Designing a helical minibinder against an ArsR-type domain

The target is a protein containing an ArsR-type helix-turn-helix domain, a fold common among bacterial transcriptional regulators. Its site is a helical surface where nonpolar side chains lie among arginines and glutamines. Every structure and every effect on binding described here is computed by a predictive model, and none is measured.

Target sequence: MNDPLSAAAEPTRRRILQLLARGPRTVGQISAEFTVTRSAISQHLLLLAGVGLVEAEKVGRERHYRVVPSGLRALQAEIDRFWTDELDQLVADAHEMRKHA

Starting binder, 77 residues: MSEKELEKLLKRKIKFYTKALKKALEKQAKMTYTLFQISALIAGIFNNNLELANKAIEEYKKEYEKAMKEIRKREAQ

The site runs from target A21 and P69, past L72, L75 and I79, to F82 and W83, with R14, Q18 and Q76 alongside. The binder lays its second helix along it, while its first helix meets target W83 and its third meets target Q18. All substitutions are in the binder, and each variant is compared with the parent, the best design so far.

For Y17->R + N54->Y, predicted binding is lower. Binder Y17 hydrogen-bonds to target W83, and N54 to target Q18. Both replacements touch the same partners without those bonds, and binder L50 also leaves Q18. The lost bonds are a likely cost, though the two substitutions cannot be separated.

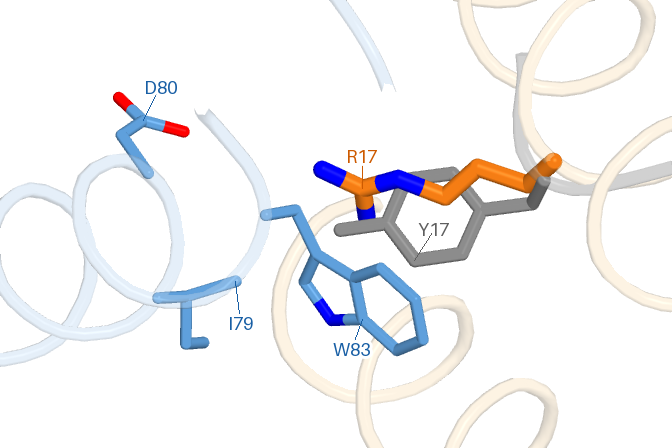
Y17->R beside target I79, D80 and W83, with the parent laid onto the new pose, the old side chain gray, the new one orange and target residues blue. Only one of the repeated predictions is pictured each time, with dashes for its possible hydrogen bonds; only those that persist from model to model count as bonds in the text.

Against the target, the I42->H form is predicted to perform far worse than the parent. The isoleucine sits mid-interface against target L72, L75 and Q76, and with histidine the model cannot place the binder reliably. A polar ring probably suits this leucine-lined spot poorly.

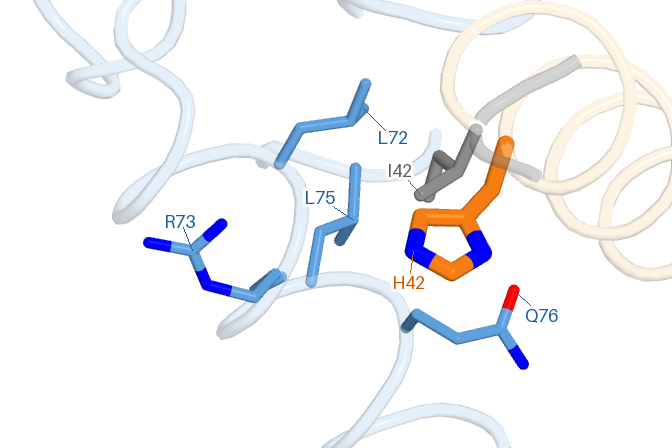
I42->H with target L72, R73, L75 and Q76.

With I42->P, predicted binding goes down sharply, and again no dependable complex emerges. Proline lacks the backbone NH that a helix needs, so it may distort the second helix as well as give up isoleucine's contacts.

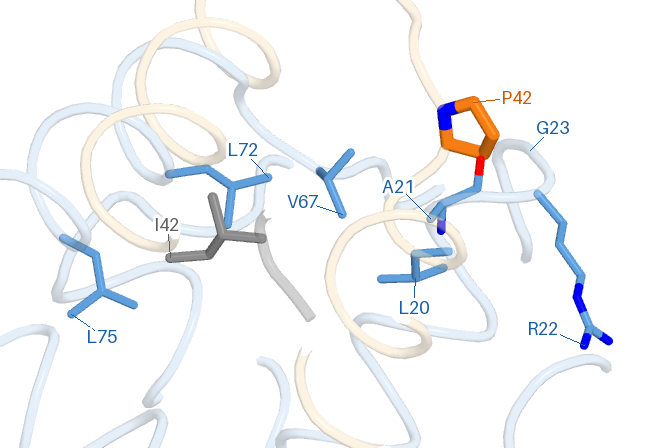
I42->P laid onto the parent's pose, with target residues including A21, V67, L72 and L75.

When introduced into this binder, S39->H + L50->R severely impairs modelled binding. In the parent, S39 hydrogen-bonds to target Q76 and L50 rests on target Q18. The variant's position is uncertain. Histidine may crowd the serine's space, or arginine may be repelled by nearby target arginines.

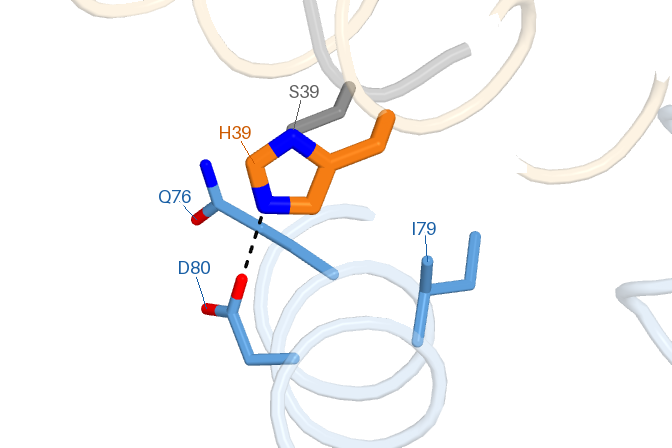
S39->H with target Q76, I79 and D80.

For L35->D + I38->K, predicted binding is far lower. Binder L35 lies against target L5, F82 and W83, and I38 against target A8, L75 and I79. No reliable arrangement is found for the variant, plausibly because charges would have to shed their water to enter such nonpolar surroundings.

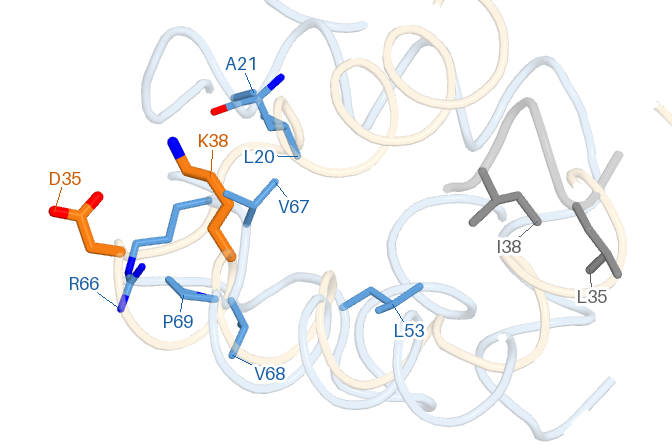
L35->D + I38->K laid onto the parent's pose, with target residues including L20, A21, V67 and P69.

The I42->Y form is expected to perform far worse than the parent, and its placement is also unresolved. Tyrosine offers ample nonpolar surface, but as a large, rigid ring. Together with histidine and proline, it suggests that the space by target L72 and L75 favors a compact aliphatic side chain on an intact helix.

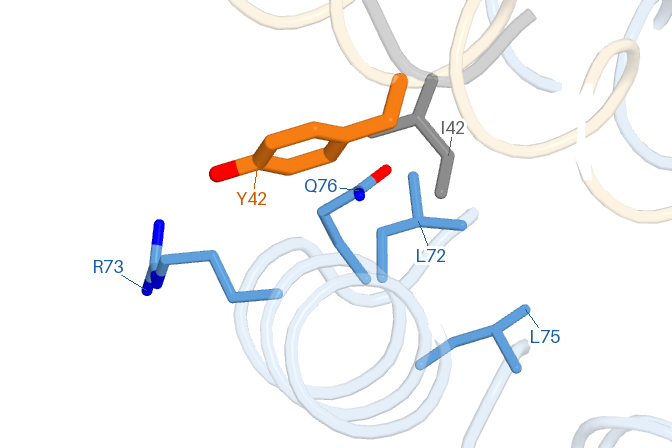
I42->Y with target L72, R73, L75 and Q76.

With M31->V + T34->F, predicted binding stays about the same. Valine loses methionine's contact with target F82, while phenylalanine extends threonine's contact with target A9 to L5, A8 and R14. Binder Q37 and L41 leave R14, and binder L50 moves from target Q18 to A21 and R22. Gains and losses may cancel, and the parent stays.

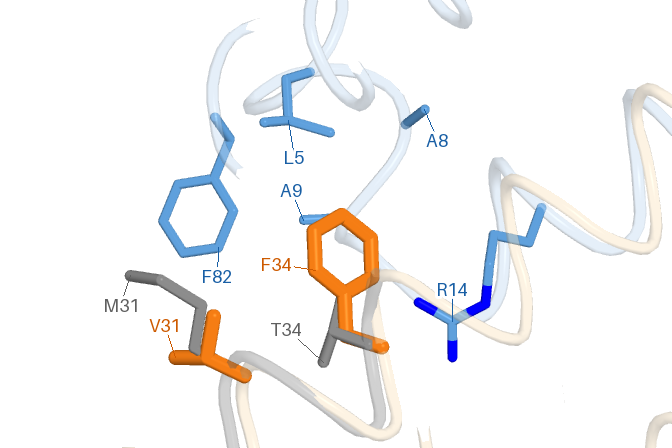
M31->V + T34->F with target L5, A8, A9, R14 and F82.

Introducing Q37->M + I45->E greatly weakens predicted binding. Binder Q37 ordinarily touches target R14, and I45 covers target A21 and L72, but the variant has no trustworthy fit. A carboxylate on that nonpolar patch is the likelier cause, though neither substitution is tested alone.

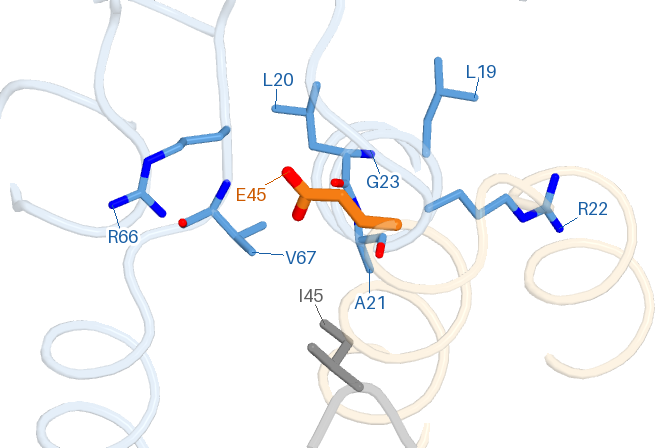
I45->E laid onto the parent's pose, with target residues including L20, A21, R22 and V67.

For F46->L, predicted binding is higher. Phenylalanine touches target P69, L72 and R73. Leucine keeps the first two, and neighboring binder I45 now reaches target L17. The smaller side chain may let this end of the helix settle more closely. This variant becomes the parent.

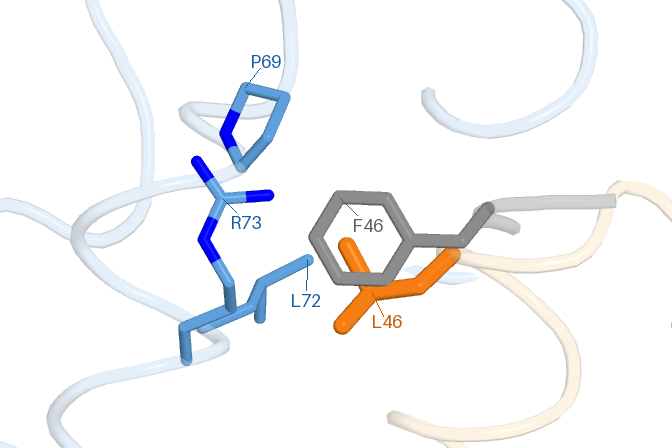
F46->L with target P69, L72 and R73.

The S39->Q form performs worse than the parent in the prediction. Glutamine trades serine's hydrogen bond with target Q76 for one with D80 and touches I79, while binder L41 gains target L17. However, binder F16 and Y17 both lose target W83. The longer side chain appears to make its contacts at the first helix's expense.

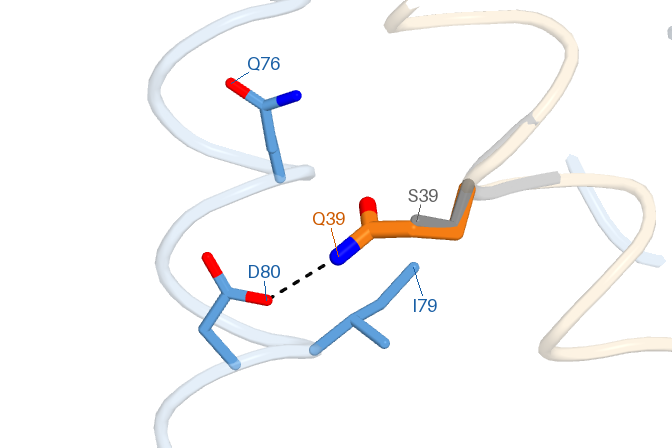
S39->Q with target Q76, I79 and D80.

With F16->M + K23->A, modelled binding goes down. Methionine lies against target L87 instead of W83, and alanine, like lysine, only grazes the target near L90. Binder I38 gains target A9, but this may not repay the loss of an aromatic partner for W83.

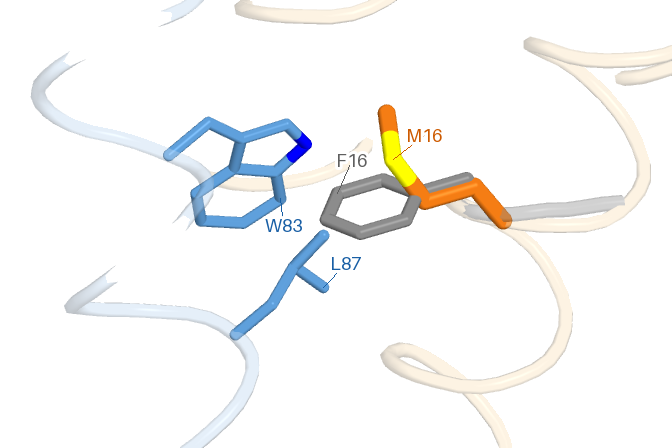
F16->M with target W83 and L87, the parent laid onto the new pose.

When introduced, K23->V + I45->L improves predicted binding. Where lysine only brushes target L90, valine settles against L90 and A94. Leucine keeps isoleucine's partners, target L17, A21 and L72, while binder I38 gains target A9 and L46 gains target R73. Added nonpolar contact or a better leucine fit could be responsible, and both substitutions are carried forward.

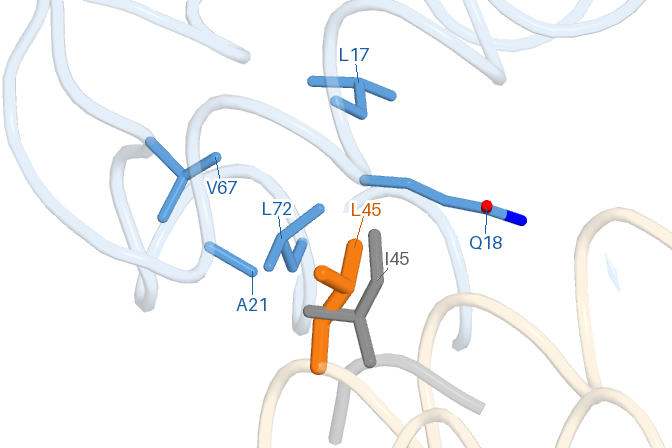
I45->L with target L17, Q18, A21, V67 and L72.

For F16->K + N54->E, predicted binding is lower. Lysine still touches target W83 but exchanges L87 for a salt bridge with D88. Glutamate pairs with target R22, where asparagine only skims Q18. Binder V23 and S39 make new contacts, but V23 loses target L90, L35 loses W83 and L41 loses R14. Salt bridges, which compete with water, apparently do not make up for the disturbed packing.

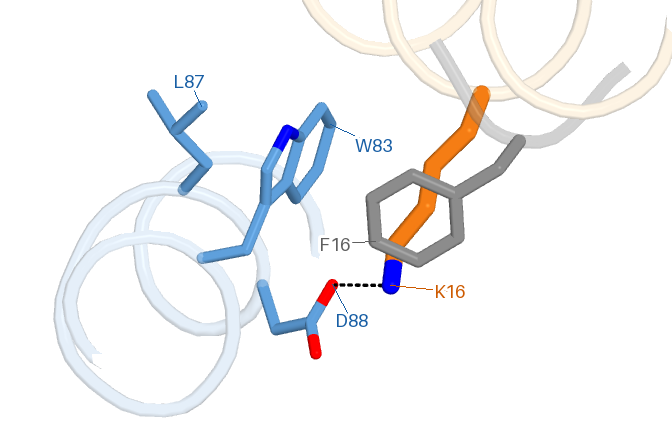
F16->K with target W83, L87 and D88.

Against the target, the Y17->W form is predicted to do far worse than the parent. Tryptophan touches target I79 as well as W83, but loses tyrosine's hydrogen bond to W83. The earlier arginine lost it too, which suggests that the bond matters, although the larger ring may also fit awkwardly.

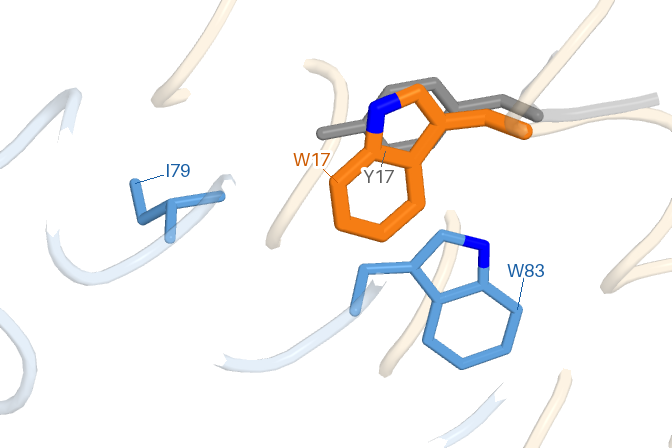
Y17->W with target I79 and W83.

With T32->I, predicted binding goes up. Both side chains touch only target W83, so the contacts alone do not explain the gain. Isoleucine keeps threonine's branching without its hydroxyl and plausibly gives the indole ring a more nonpolar neighbor. The parent now includes I32.

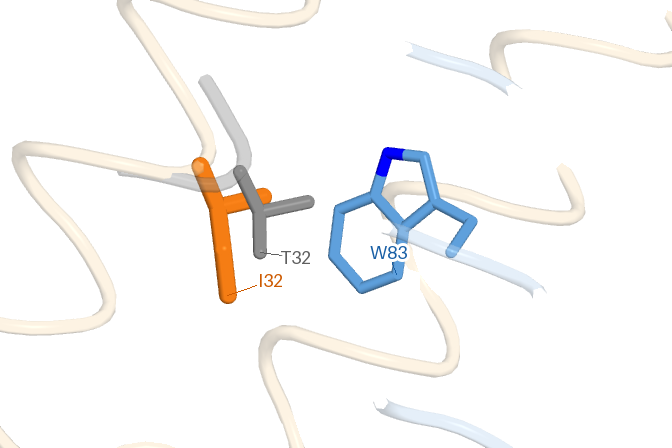
T32->I with target W83.

Introducing L41->Y + L46->I severely impairs predicted binding. Binder L41 fits among target R14, L17 and Q18, and L46 against target P69, L72 and R73. The model finds no convincing placement for the variant. Tyrosine may be too bulky, or isoleucine's branching near the backbone may be the wrong shape.

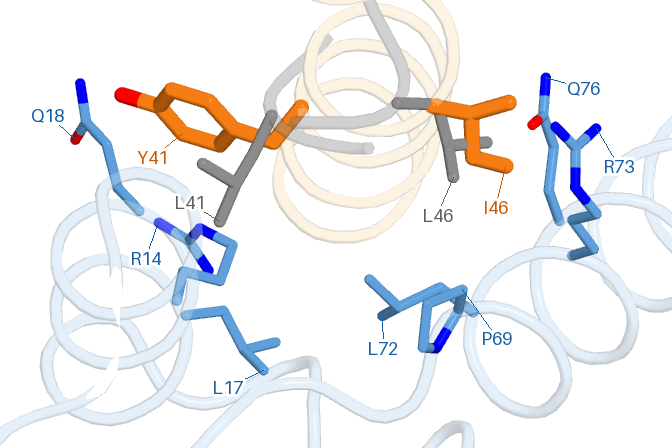
L41->Y + L46->I with target R14, L17, Q18, P69, L72, R73 and Q76.

For L25->N + M31->K, predicted binding is higher. Binder position 25, in a loop, has no consistent target contact before or after, and lysine lies against target F82 as methionine does. The contacts leave the gain unexplained. Asparagine may suit the loop, or lysine may suit an interface edge. Both enter the parent.

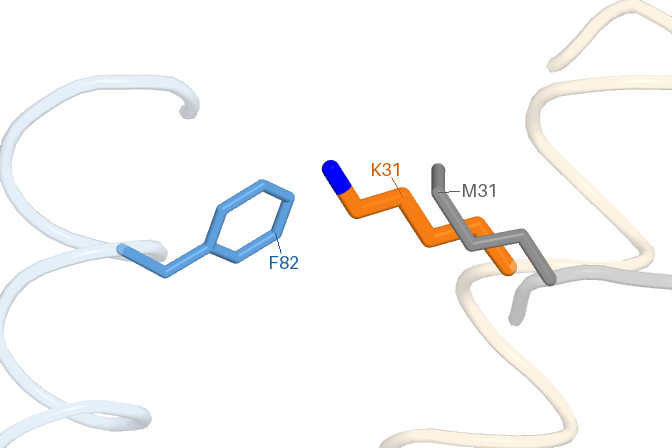
M31->K with target F82.

The L45->M + N54->D form is expected to perform worse than the parent. Methionine keeps target L17, A21 and L72, and aspartate keeps the hydrogen bond to target Q18. With the partners unchanged, methionine's flexibility or aspartate's charge is only a possible explanation.

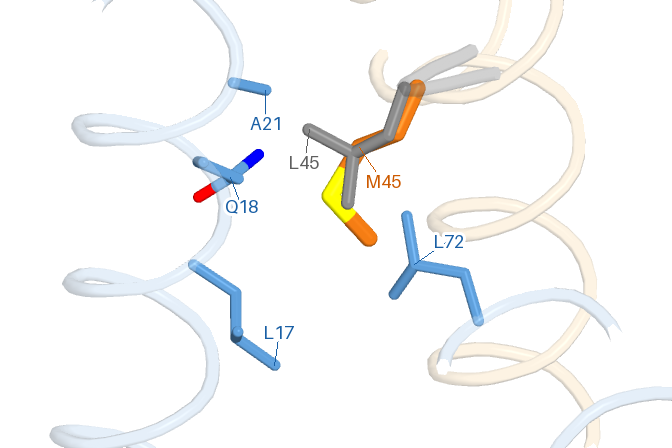
L45->M with target L17, Q18, A21 and L72.

With L41->E, predicted binding goes down sharply. Glutamate forms a salt bridge with target R14 and a hydrogen bond with Q18, but gives up leucine's contact with L17. Binder L50 also loses target A21, and N54 its bond to Q18. Despite its polar neighbors, this position seems to need nonpolar packing.

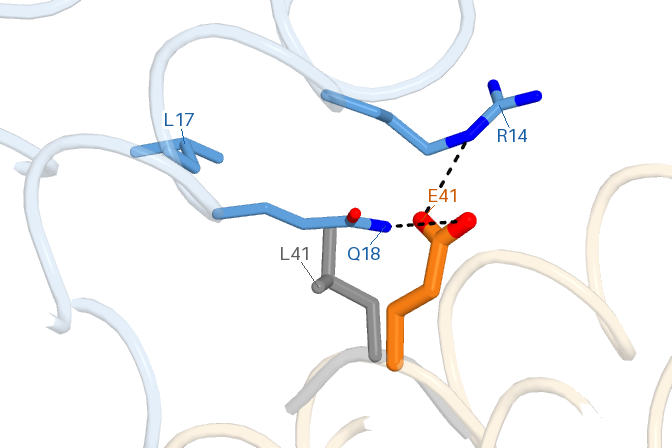
L41->E with target R14, L17 and Q18.

The best design overall carries K23->V + L25->N + M31->K + T32->I + I45->L + F46->L. It is predicted to bind far better than the start, and its interface is modelled with confidence.

Final binder: MSEKELEKLLKRKIKFYTKALKVANEKQAKKIYTLFQISALIAGLLNNNLELANKAIEEYKKEYEKAMKEIRKREAQ

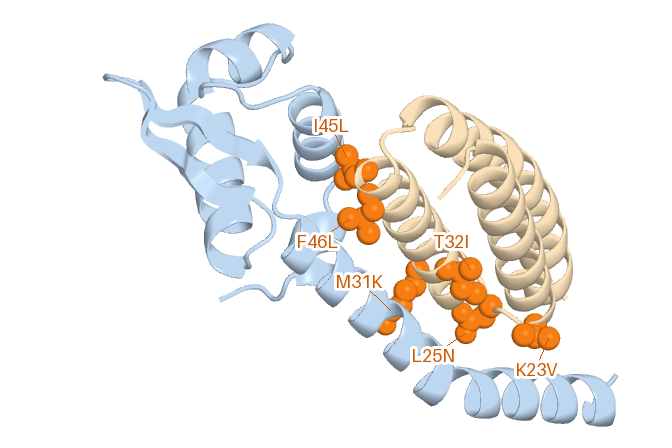
The whole final complex, with the target pale blue, the binder pale orange and side chains that differ from the start as orange spheres.

The predictions favor an aliphatic face on the binder's second helix. Binder L35, I38 and I42 cover the surface from target W83 to L72, L41 reaches target L17, and leucines at 45 and 46 cover target A21, L72 and P69. Around target W83, they favor binder F16, the hydrogen-bonding Y17 and a nonpolar I32, with V23 nearby on target L90. A small binder S39 bonds to target Q76, and N54 to target Q18. Binder positions 31 and 34 appear more tolerant. The evidence is firmest at 17, 32, 39, 41, 42 and 46, where single substitutions isolate the effect.

The predictions argue against charges on the aliphatic face, rings or proline at binder position 42, longer side chains at 39, and new polar contacts gained by giving up nonpolar packing.